# Nanobody variants against a Chloroflexota STAS/SEC14 domain-containing protein

The target was a STAS/SEC14 domain-containing protein from Chloroflexota.

Target sequence: MEWKIEYLADEKLLYIKTKGVLTKEEANSMLRDVVQAMGKYACQKQLVDHRDTVFELTILEYYERPDINKEIGMPYTWKIAMVFKELTENTRFMETVFRNRGYNFRQFDDIDEARAWVLGE

Starting nanobody (numbered sequentially, like the target): QLQLVESGGGLVQAGGSMRLSCAASGSISKNIMGWHRQAPGKQRELVAAILEDDPVYDDSVKGRFTISRDNTKNTVYLQMNSLKVEDTAVYYCARWNLENSGDYYWGQGTQVTVSS

Backbone model:
Amino acid sequence: MEWKIEYLADEKLLYIKTKGVLTKEEANSMLRDVVQAMGKYACQKQLVDHRDTVFELTILEYYERPDINKEIGMPYTWKIAMVFKELTENTRFMETVFRNRGYNFRQFDDIDEARAWVLGE
Amino acid sequence: QLQLVESGGGLVQAGGSMRLSCAASGSISKNIMGWHRQAPGKQRELVAAILEDDPVYDDSVKGRFTISRDNTKNTVYLQMNSLKVEDTAVYYCARWNLENSGDYYWGQGTQVTVSS
Repeated sequence: MEWKIEYLADEKLLYIKTKGVLTKEEANSMLRDVVQAMGKYACQKQLVDHRDTVFELTILEYYERPDINKEIGMPYTWKIAMVFKELTENTRFMETVFRNRGYNFRQFDDIDEARAWVLGE
Repeated sequence: QLQLVESGGGLVQAGGSMRLSCAASGSISKNIMGWHRQAPGKQRELVAAILEDDPVYDDSVKGRFTISRDNTKNTVYLQMNSLKVEDTAVYYCARWNLENSGDYYWGQGTQVTVSS
């Protein structure tokens, strides 16, 4: 599992590209890096590209993810677009849980739609 | 093997209310239970889920639908208020397999038809 973080200054957008297998511990480690980068650039918008990533999370781990993210330092002020190769019942469940916790979070299977949404008002 | 049996569906006018029930053949304690729906020609979509007393709702039903559970009766409910024609679908009760991200136990479905 690897990730690359790039700040797109012209758009004030953090771009995160992931590849490999995402477990609970990998998700925690990635979020710690993202929190640091969002703070460093004073950024509020992110585009998370998971199109080359397989999620190995249990349904309970999906349910708990927003609470864990809050504990790690994810604020409610972030606007997050997450892109998958394919939307599944599990990715839709995760989006539902995040939105029910009050996060401005949406999933996509098209990176251009995701970018337009996250940059929009 | 766990069995889920839905009941309470039928025909209702827009603006009306309906309550669905899902009886489980075994304990539902400490399991994620939920409701999905599938309209003709559309993908099945999550409506609501509940873990213990912590519910979550799809945006399209939030404020109108209420999921609840009675662990002593091993039953999950979906109270649907302010129904819209767009809510017309087959509604399925589900239990998530907590040890596997891909497996669900599904009921047979119950038809809900909202007429204008």

All structures and outcomes described here were predicted by computation, and none was measured.

## Round 1

Three changes were made to the starting binder: I to E at position 50, L to E at 51 and Y to L at 104. L51 had packed against target Y63, which I50 only grazed, and Y104 had lightly touched target E89 and N90. Predicted affinity was much lower, and no reliable binding pose emerged. Two carboxylates near an aromatic ring may have been costly, although the changes were not separated.

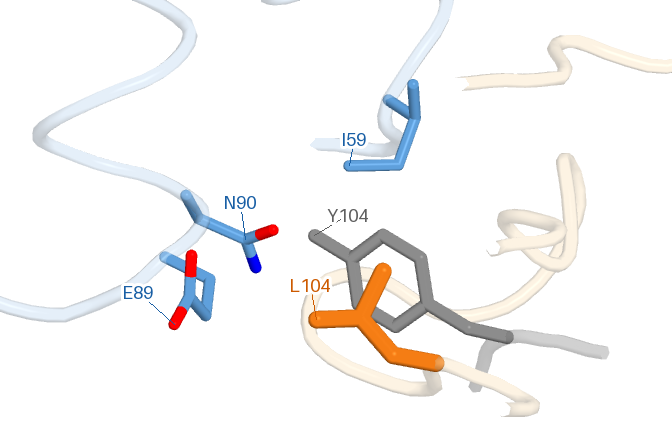
Y to L at position 104, with the old side chain in gray, the new one in orange and target I59, E89 and N90 in blue. The close-ups each come from a single predicted structure, whose polar contacts are dashed; the discussion ignores those that don't recur across predictions.

## Round 2

The binder's CDR2 leucine resting on target Y63 was changed alone, L to S at position 51. This was predicted to impair binding severely. The variant could not be placed with confidence, suggesting that a small polar side chain could not replace leucine's nonpolar surface.

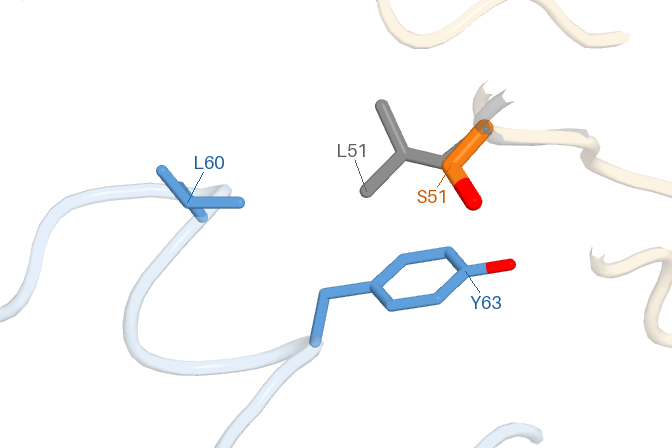
L to S at position 51, superimposed on the earlier design's pose, with target L60 and Y63.

## Round 3

I to L at position 50 altered a binder residue in marginal contact with target Y63. Predicted affinity was essentially unchanged, and the starting design remained the incumbent. L50 made no consistent contact. Binder A49 and V56 gained packing against target F93 and V97, respectively, while binder Q43 lost its hydrogen bond to target R92.

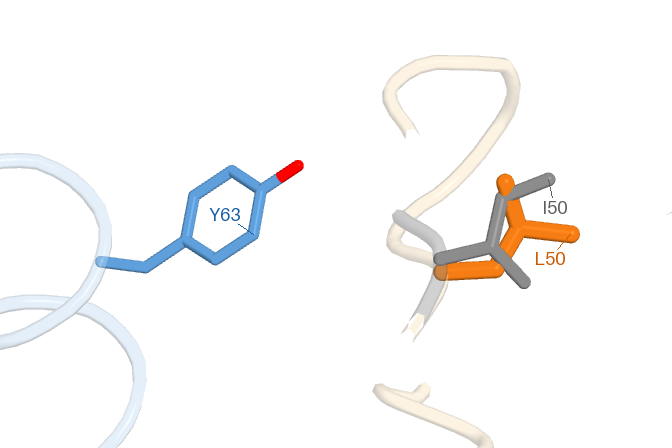
I to L at position 50, with target Y63.

## Round 4

This round combined I to H at position 32, V to T at 56 and Y to R at 104. I32 had packed against target I59 and Y63, and V56 against target T96 and N100, while Y104 had brushed target E89 and N90. The variant was expected to be a much weaker binder and had no dependable pose. Added polarity at two packing positions was a plausible cause, but no single change could be blamed.

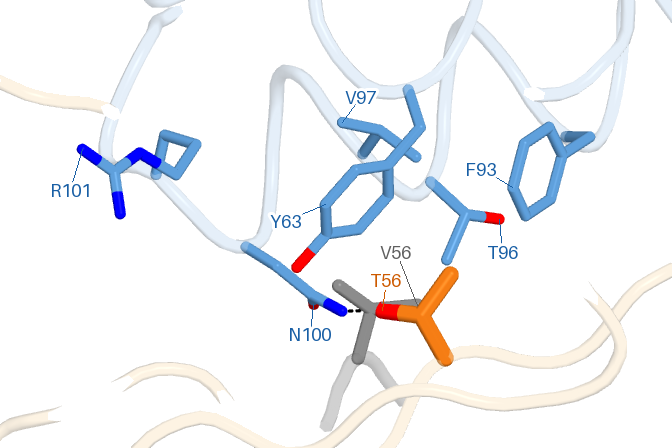
V to T at position 56, with target residues including T96, V97 and N100.

## Round 5

In CDR1, I to N at position 32 replaced the side chain lying against target I59 and Y63. Predicted affinity was far lower. No convincing complex formed in the model, probably because an amide suited this hydrophobic patch poorly.

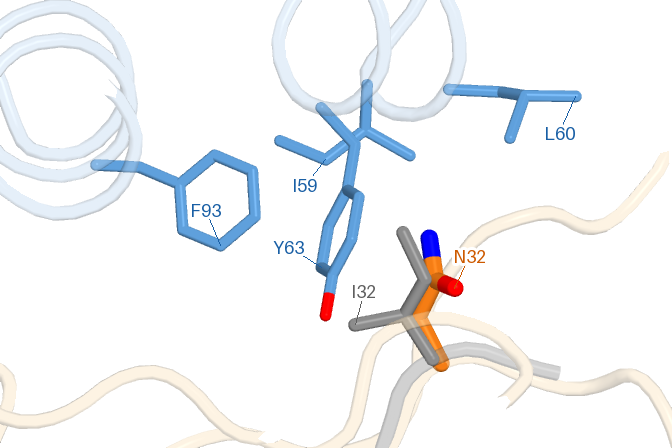
I to N at position 32, overlaid on the earlier design's pose, with target I59, L60, Y63 and F93.

## Round 6

Y to L at position 57 changed a binder residue whose backbone hydrogen-bonded to target N100. Binding was predicted to be about the same, and the change was not kept. The bond persisted, as might be expected of a main-chain contact. Binder V56 gained packing with target V97, and binder W96 lost it with target F93.

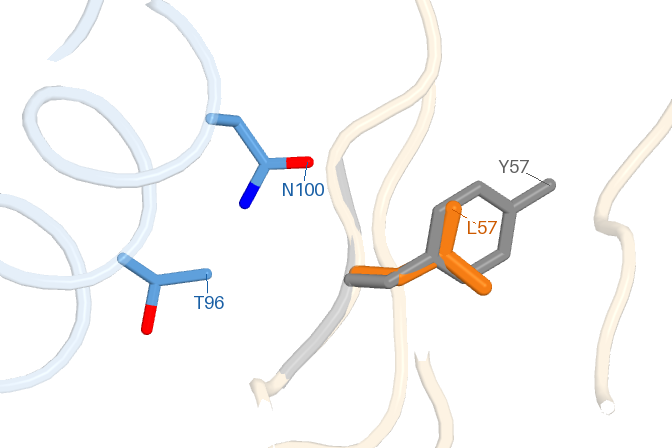
Y to L at position 57, with target T96 and N100.

## Round 7

In CDR3, W to Y at position 96 exchanged the ring that lay against target I59 and F93. The change was predicted to improve binding, and this variant became the incumbent. Y96 kept both contacts, and binder V56 added one with target V97. The smaller ring may have fitted more easily, though the contacts did not clearly explain the gain.

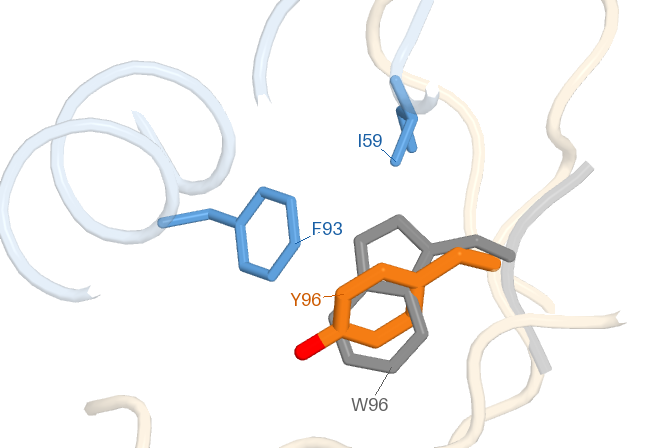
W to Y at position 96, with target I59 and F93.

## Round 8

The new incumbent received N to P at position 97, where asparagine had only skimmed target I59. Predicted affinity stayed level, so proline was not adopted. It touched I59 just as lightly, suggesting that this side chain contributed little.

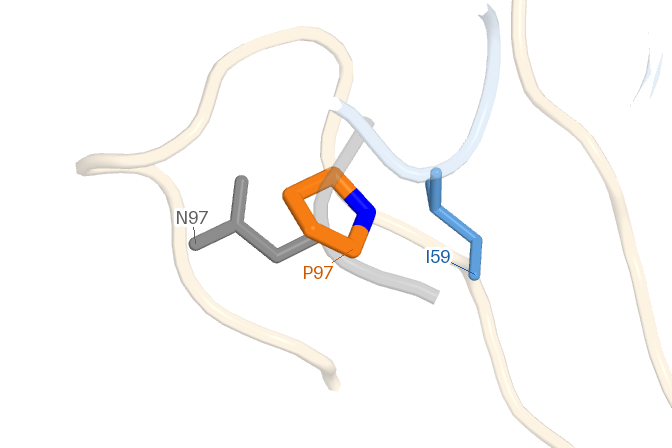
N to P at position 97, with target I59.

## Round 9

D to I at position 54 replaced a CDR2 aspartate that formed a hydrogen bond with target Y63 and a salt bridge with target R101. A much weaker binder was expected. I54 made only a backbone hydrogen bond to Y63, so loss of the charge pair was the likely cost.

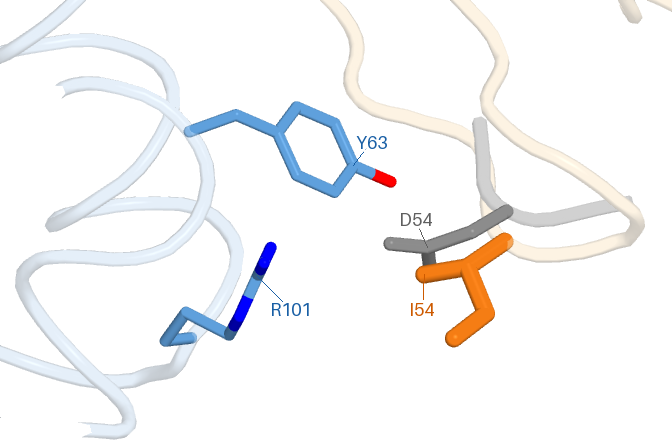
D to I at position 54, with target Y63 and R101.

## Round 10

The changes were A to R at position 49, N to F at 97 and D to M at 103. A49 had packed against target F93, N97 had grazed target I59, and D103 had lacked a stable contact. Together they were predicted to impair binding greatly, leaving the pose uncertain. A long, charged arginine may not have fitted beside F93, but it was not tested alone.

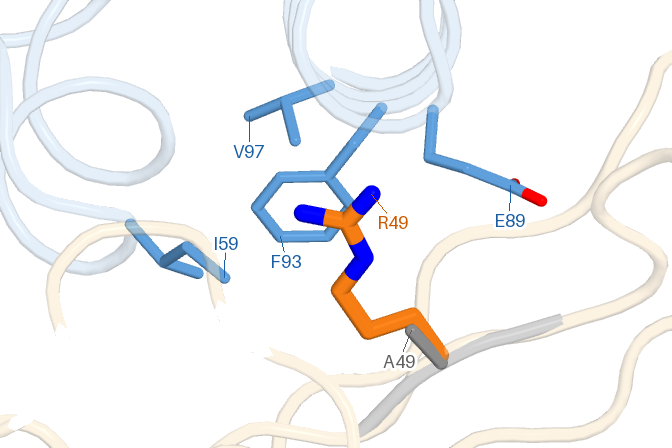
A to R at position 49, placed on the earlier design's pose, with target I59, E89, F93 and V97.

## Round 11

D to W at position 54 put a large aromatic residue in place of the binder's partner for target Y63 and R101. Predicted affinity was lower. W54 made a backbone hydrogen bond to Y63 and packed against target Y63, D67 and R101. That packing perhaps repaid part of the lost salt bridge, since the penalty was milder than with isoleucine.

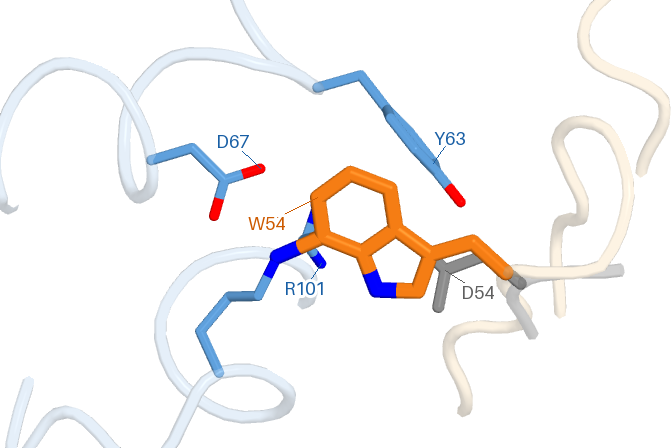
D to W at position 54, with target Y63, D67 and R101.

## Round 12

E to Y at position 99 altered a CDR3 residue in faint contact with target T58. The variant was expected to bind comparably and was not carried forward. Y99 remained just as peripheral, which probably accounted for the tolerance. Binder D54 gained packing with target Y63, while binder V56 lost it with target V97.

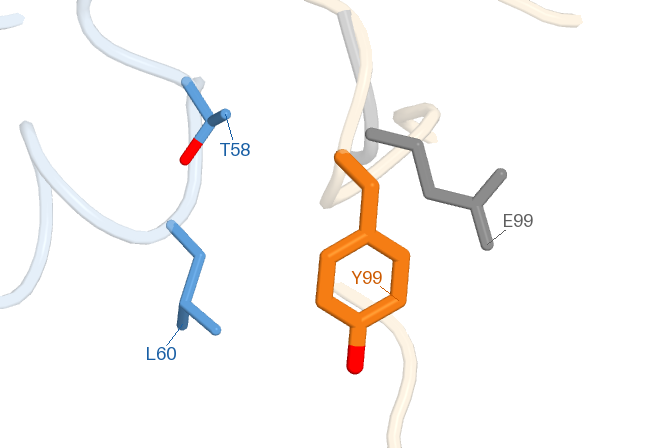
E to Y at position 99, with target T58 and L60.

## Round 13

D to N at position 54 was combined with V to L at 56 and D to K at 103. D54 had bonded to target Y63 and R101, V56 had rested on target T96, V97 and N100, and D103 had no regular partner. The combination was predicted to impair binding.

N54 made only a backbone hydrogen bond to Y63, L56 packed against target Y63, F93, V97 and N100, and K103 stayed unengaged. Binder L46 lost packing with target T96, and binder Y104 its hydrogen bond to target N90. The missing salt bridge probably contributed, though it was one of several losses.

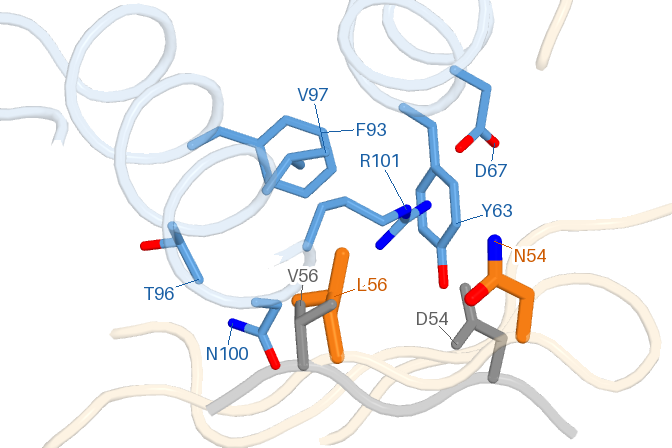
V to L at position 56 and D to N at 54, with target residues including Y63, F93, V97, N100 and R101.

## Round 14

L to D at position 51 introduced an acid where the binder's leucine met target Y63. Predicted affinity was much lower. D51 still lay against Y63, and binder I32 gained contact with target L60, so the contacts alone did not explain the result. Partly burying a carboxylate may have carried a desolvation cost.

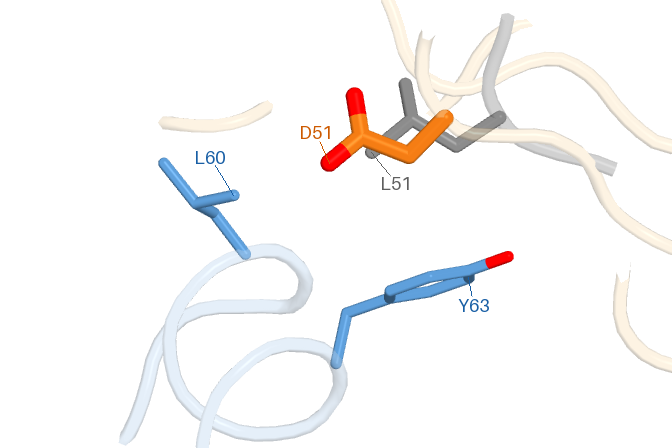
L to D at position 51, with target L60 and Y63.

## Round 15

CDR2 received L to M at position 51, D to E at 54 and D to Y at 58. L51 had packed against target Y63, D54 had bonded to target Y63 and R101, and D58 had brushed target T96. The result was expected to be a far weaker binder. M51 preserved the packing, but E54 scarcely reached Y63 and R101, and Y58 only grazed target R92 and T96. Glutamate's extra length may have spoiled the salt bridge geometry, although its effect was not isolated.

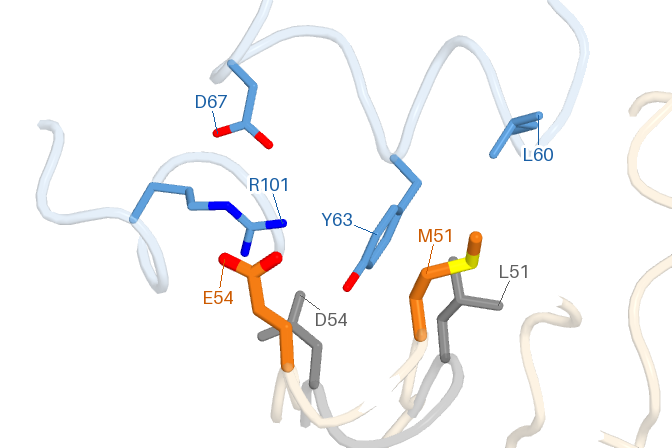
D to E at position 54 and L to M at 51, with target L60, Y63, D67 and R101.

## Round 16

CDR3 received Y to W at position 96, N to S at 100 and Y to P at 104. Y96 had packed against target I59 and F93, and binder N100 had lightly touched target T58 and I59. Y104 had lain against target I59 and E89 and hydrogen-bonded to target N90. Predicted affinity was higher, and all three changes entered the incumbent, reversing that of round 7.

W96 packed against I59 and hydrogen-bonded to N90, while P104 rested on E89. Main-chain hydrogen bonds now joined binder S100 to target I59 and binder L98 to target L60. Target Y63 gained packing from binder D54 and lost it from binder I32. Proline may have shaped the loop for backbone pairing, but the gain could be assigned only to the set.

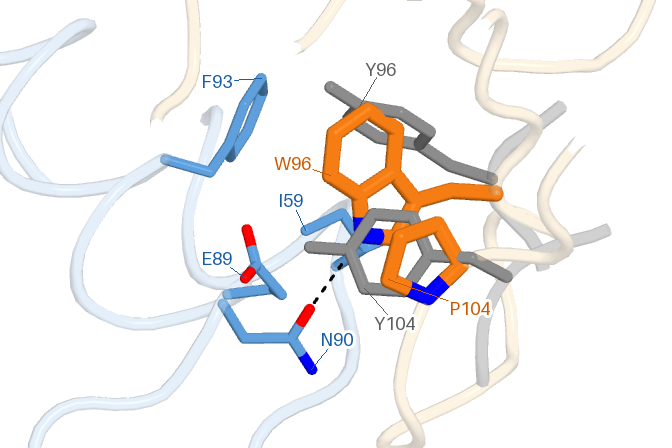
Y to W at position 96 and Y to P at 104, with target I59, E89, N90 and F93.

## Round 17

S to R at position 101 lengthened a binder residue whose backbone hydrogen-bonded to target N90. This was predicted to improve binding and was retained. The arginine kept that bond and packed along target E56, L57 and T58. Its reach across this loop probably helped; no salt bridge to E56 was seen.

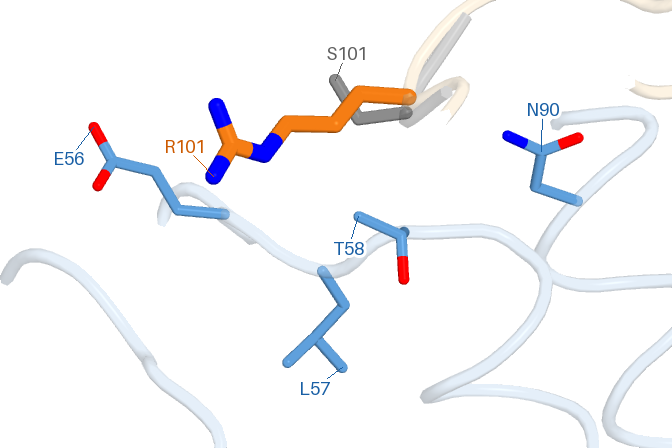
S to R at position 101, with target E56, L57, T58 and N90.

## Round 18

R to P at position 101 replaced the binder arginine that contacted target E56, L57, T58 and N90. Predicted affinity was sharply lower. P101 kept the backbone bond to N90 but none of the loop packing, and its ring may also have strained CDR3.

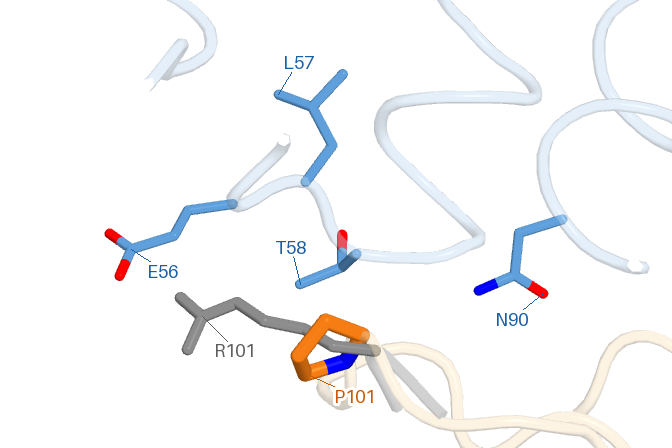
R to P at position 101, with target E56, L57, T58 and N90.

## Round 19

This round joined L to E at position 51, Y to F at 57 and W to M at 96. L51 had packed against target Y63, the Y57 backbone had bonded to target N100, and W96 had engaged target I59 and N90. The changes were predicted to impair binding heavily, and no trustworthy pose was obtained. An acid at position 51 was a likely contributor, given round 14, and losing the ring at 96 may have added to it.

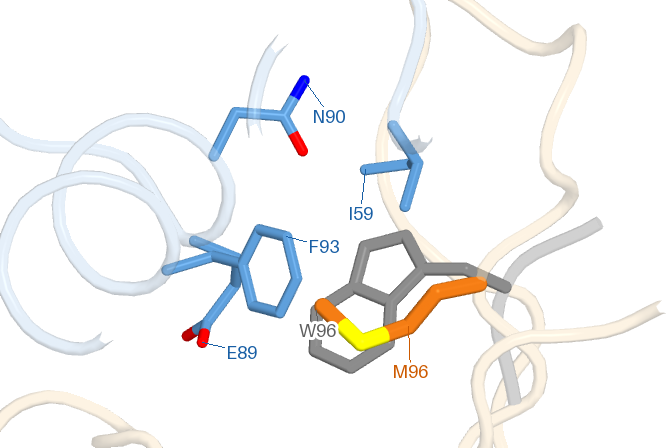
W to M at position 96, with target I59, E89, N90 and F93.

## Final design and target preferences

The best design was that of round 17, with a predicted affinity far higher than the start's and a confidently modelled interface. It carried N to S at position 100, S to R at 101 and Y to P at 104.

Final sequence: QLQLVESGGGLVQAGGSMRLSCAASGSISKNIMGWHRQAPGKQRELVAAILEDDPVYDDSVKGRFTISRDNTKNTVYLQMNSLKVEDTAVYYCARWNLESRGDPYWGQGTQVTVSS

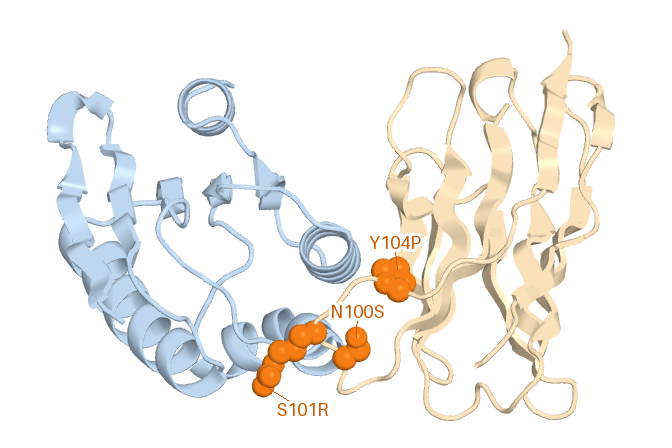
The whole final complex, with the target in pale blue, the binder in pale orange and side chains differing from the start as orange spheres.

The predictions favored nonpolar binder residues over the target's helical surface: I32 against I59 and F93, L51 against Y63, and an aromatic residue at 96 against I59. Binder L46, A49 and V56 extended this cover across target F93, T96 and V97, though none was changed alone. Aspartate was preferred at binder position 54, opposite target R101. Binder D58 and D59 formed further salt bridges with target R92 and R99, respectively.

In CDR3, the predictions favored backbone pairing with target I59 and L60, seen with binder W96, S100 and P104 together, and a long arginine at 101 lying along target E56 to T58. Binder positions 50, 57, 97 and 99 tolerated the single changes tried, without benefit. The predictions argued against polar or acidic replacements for binder L51, a polar one for I32, losing aspartate at 54, proline at 101 and, less certainly, a bulky charged residue at 49.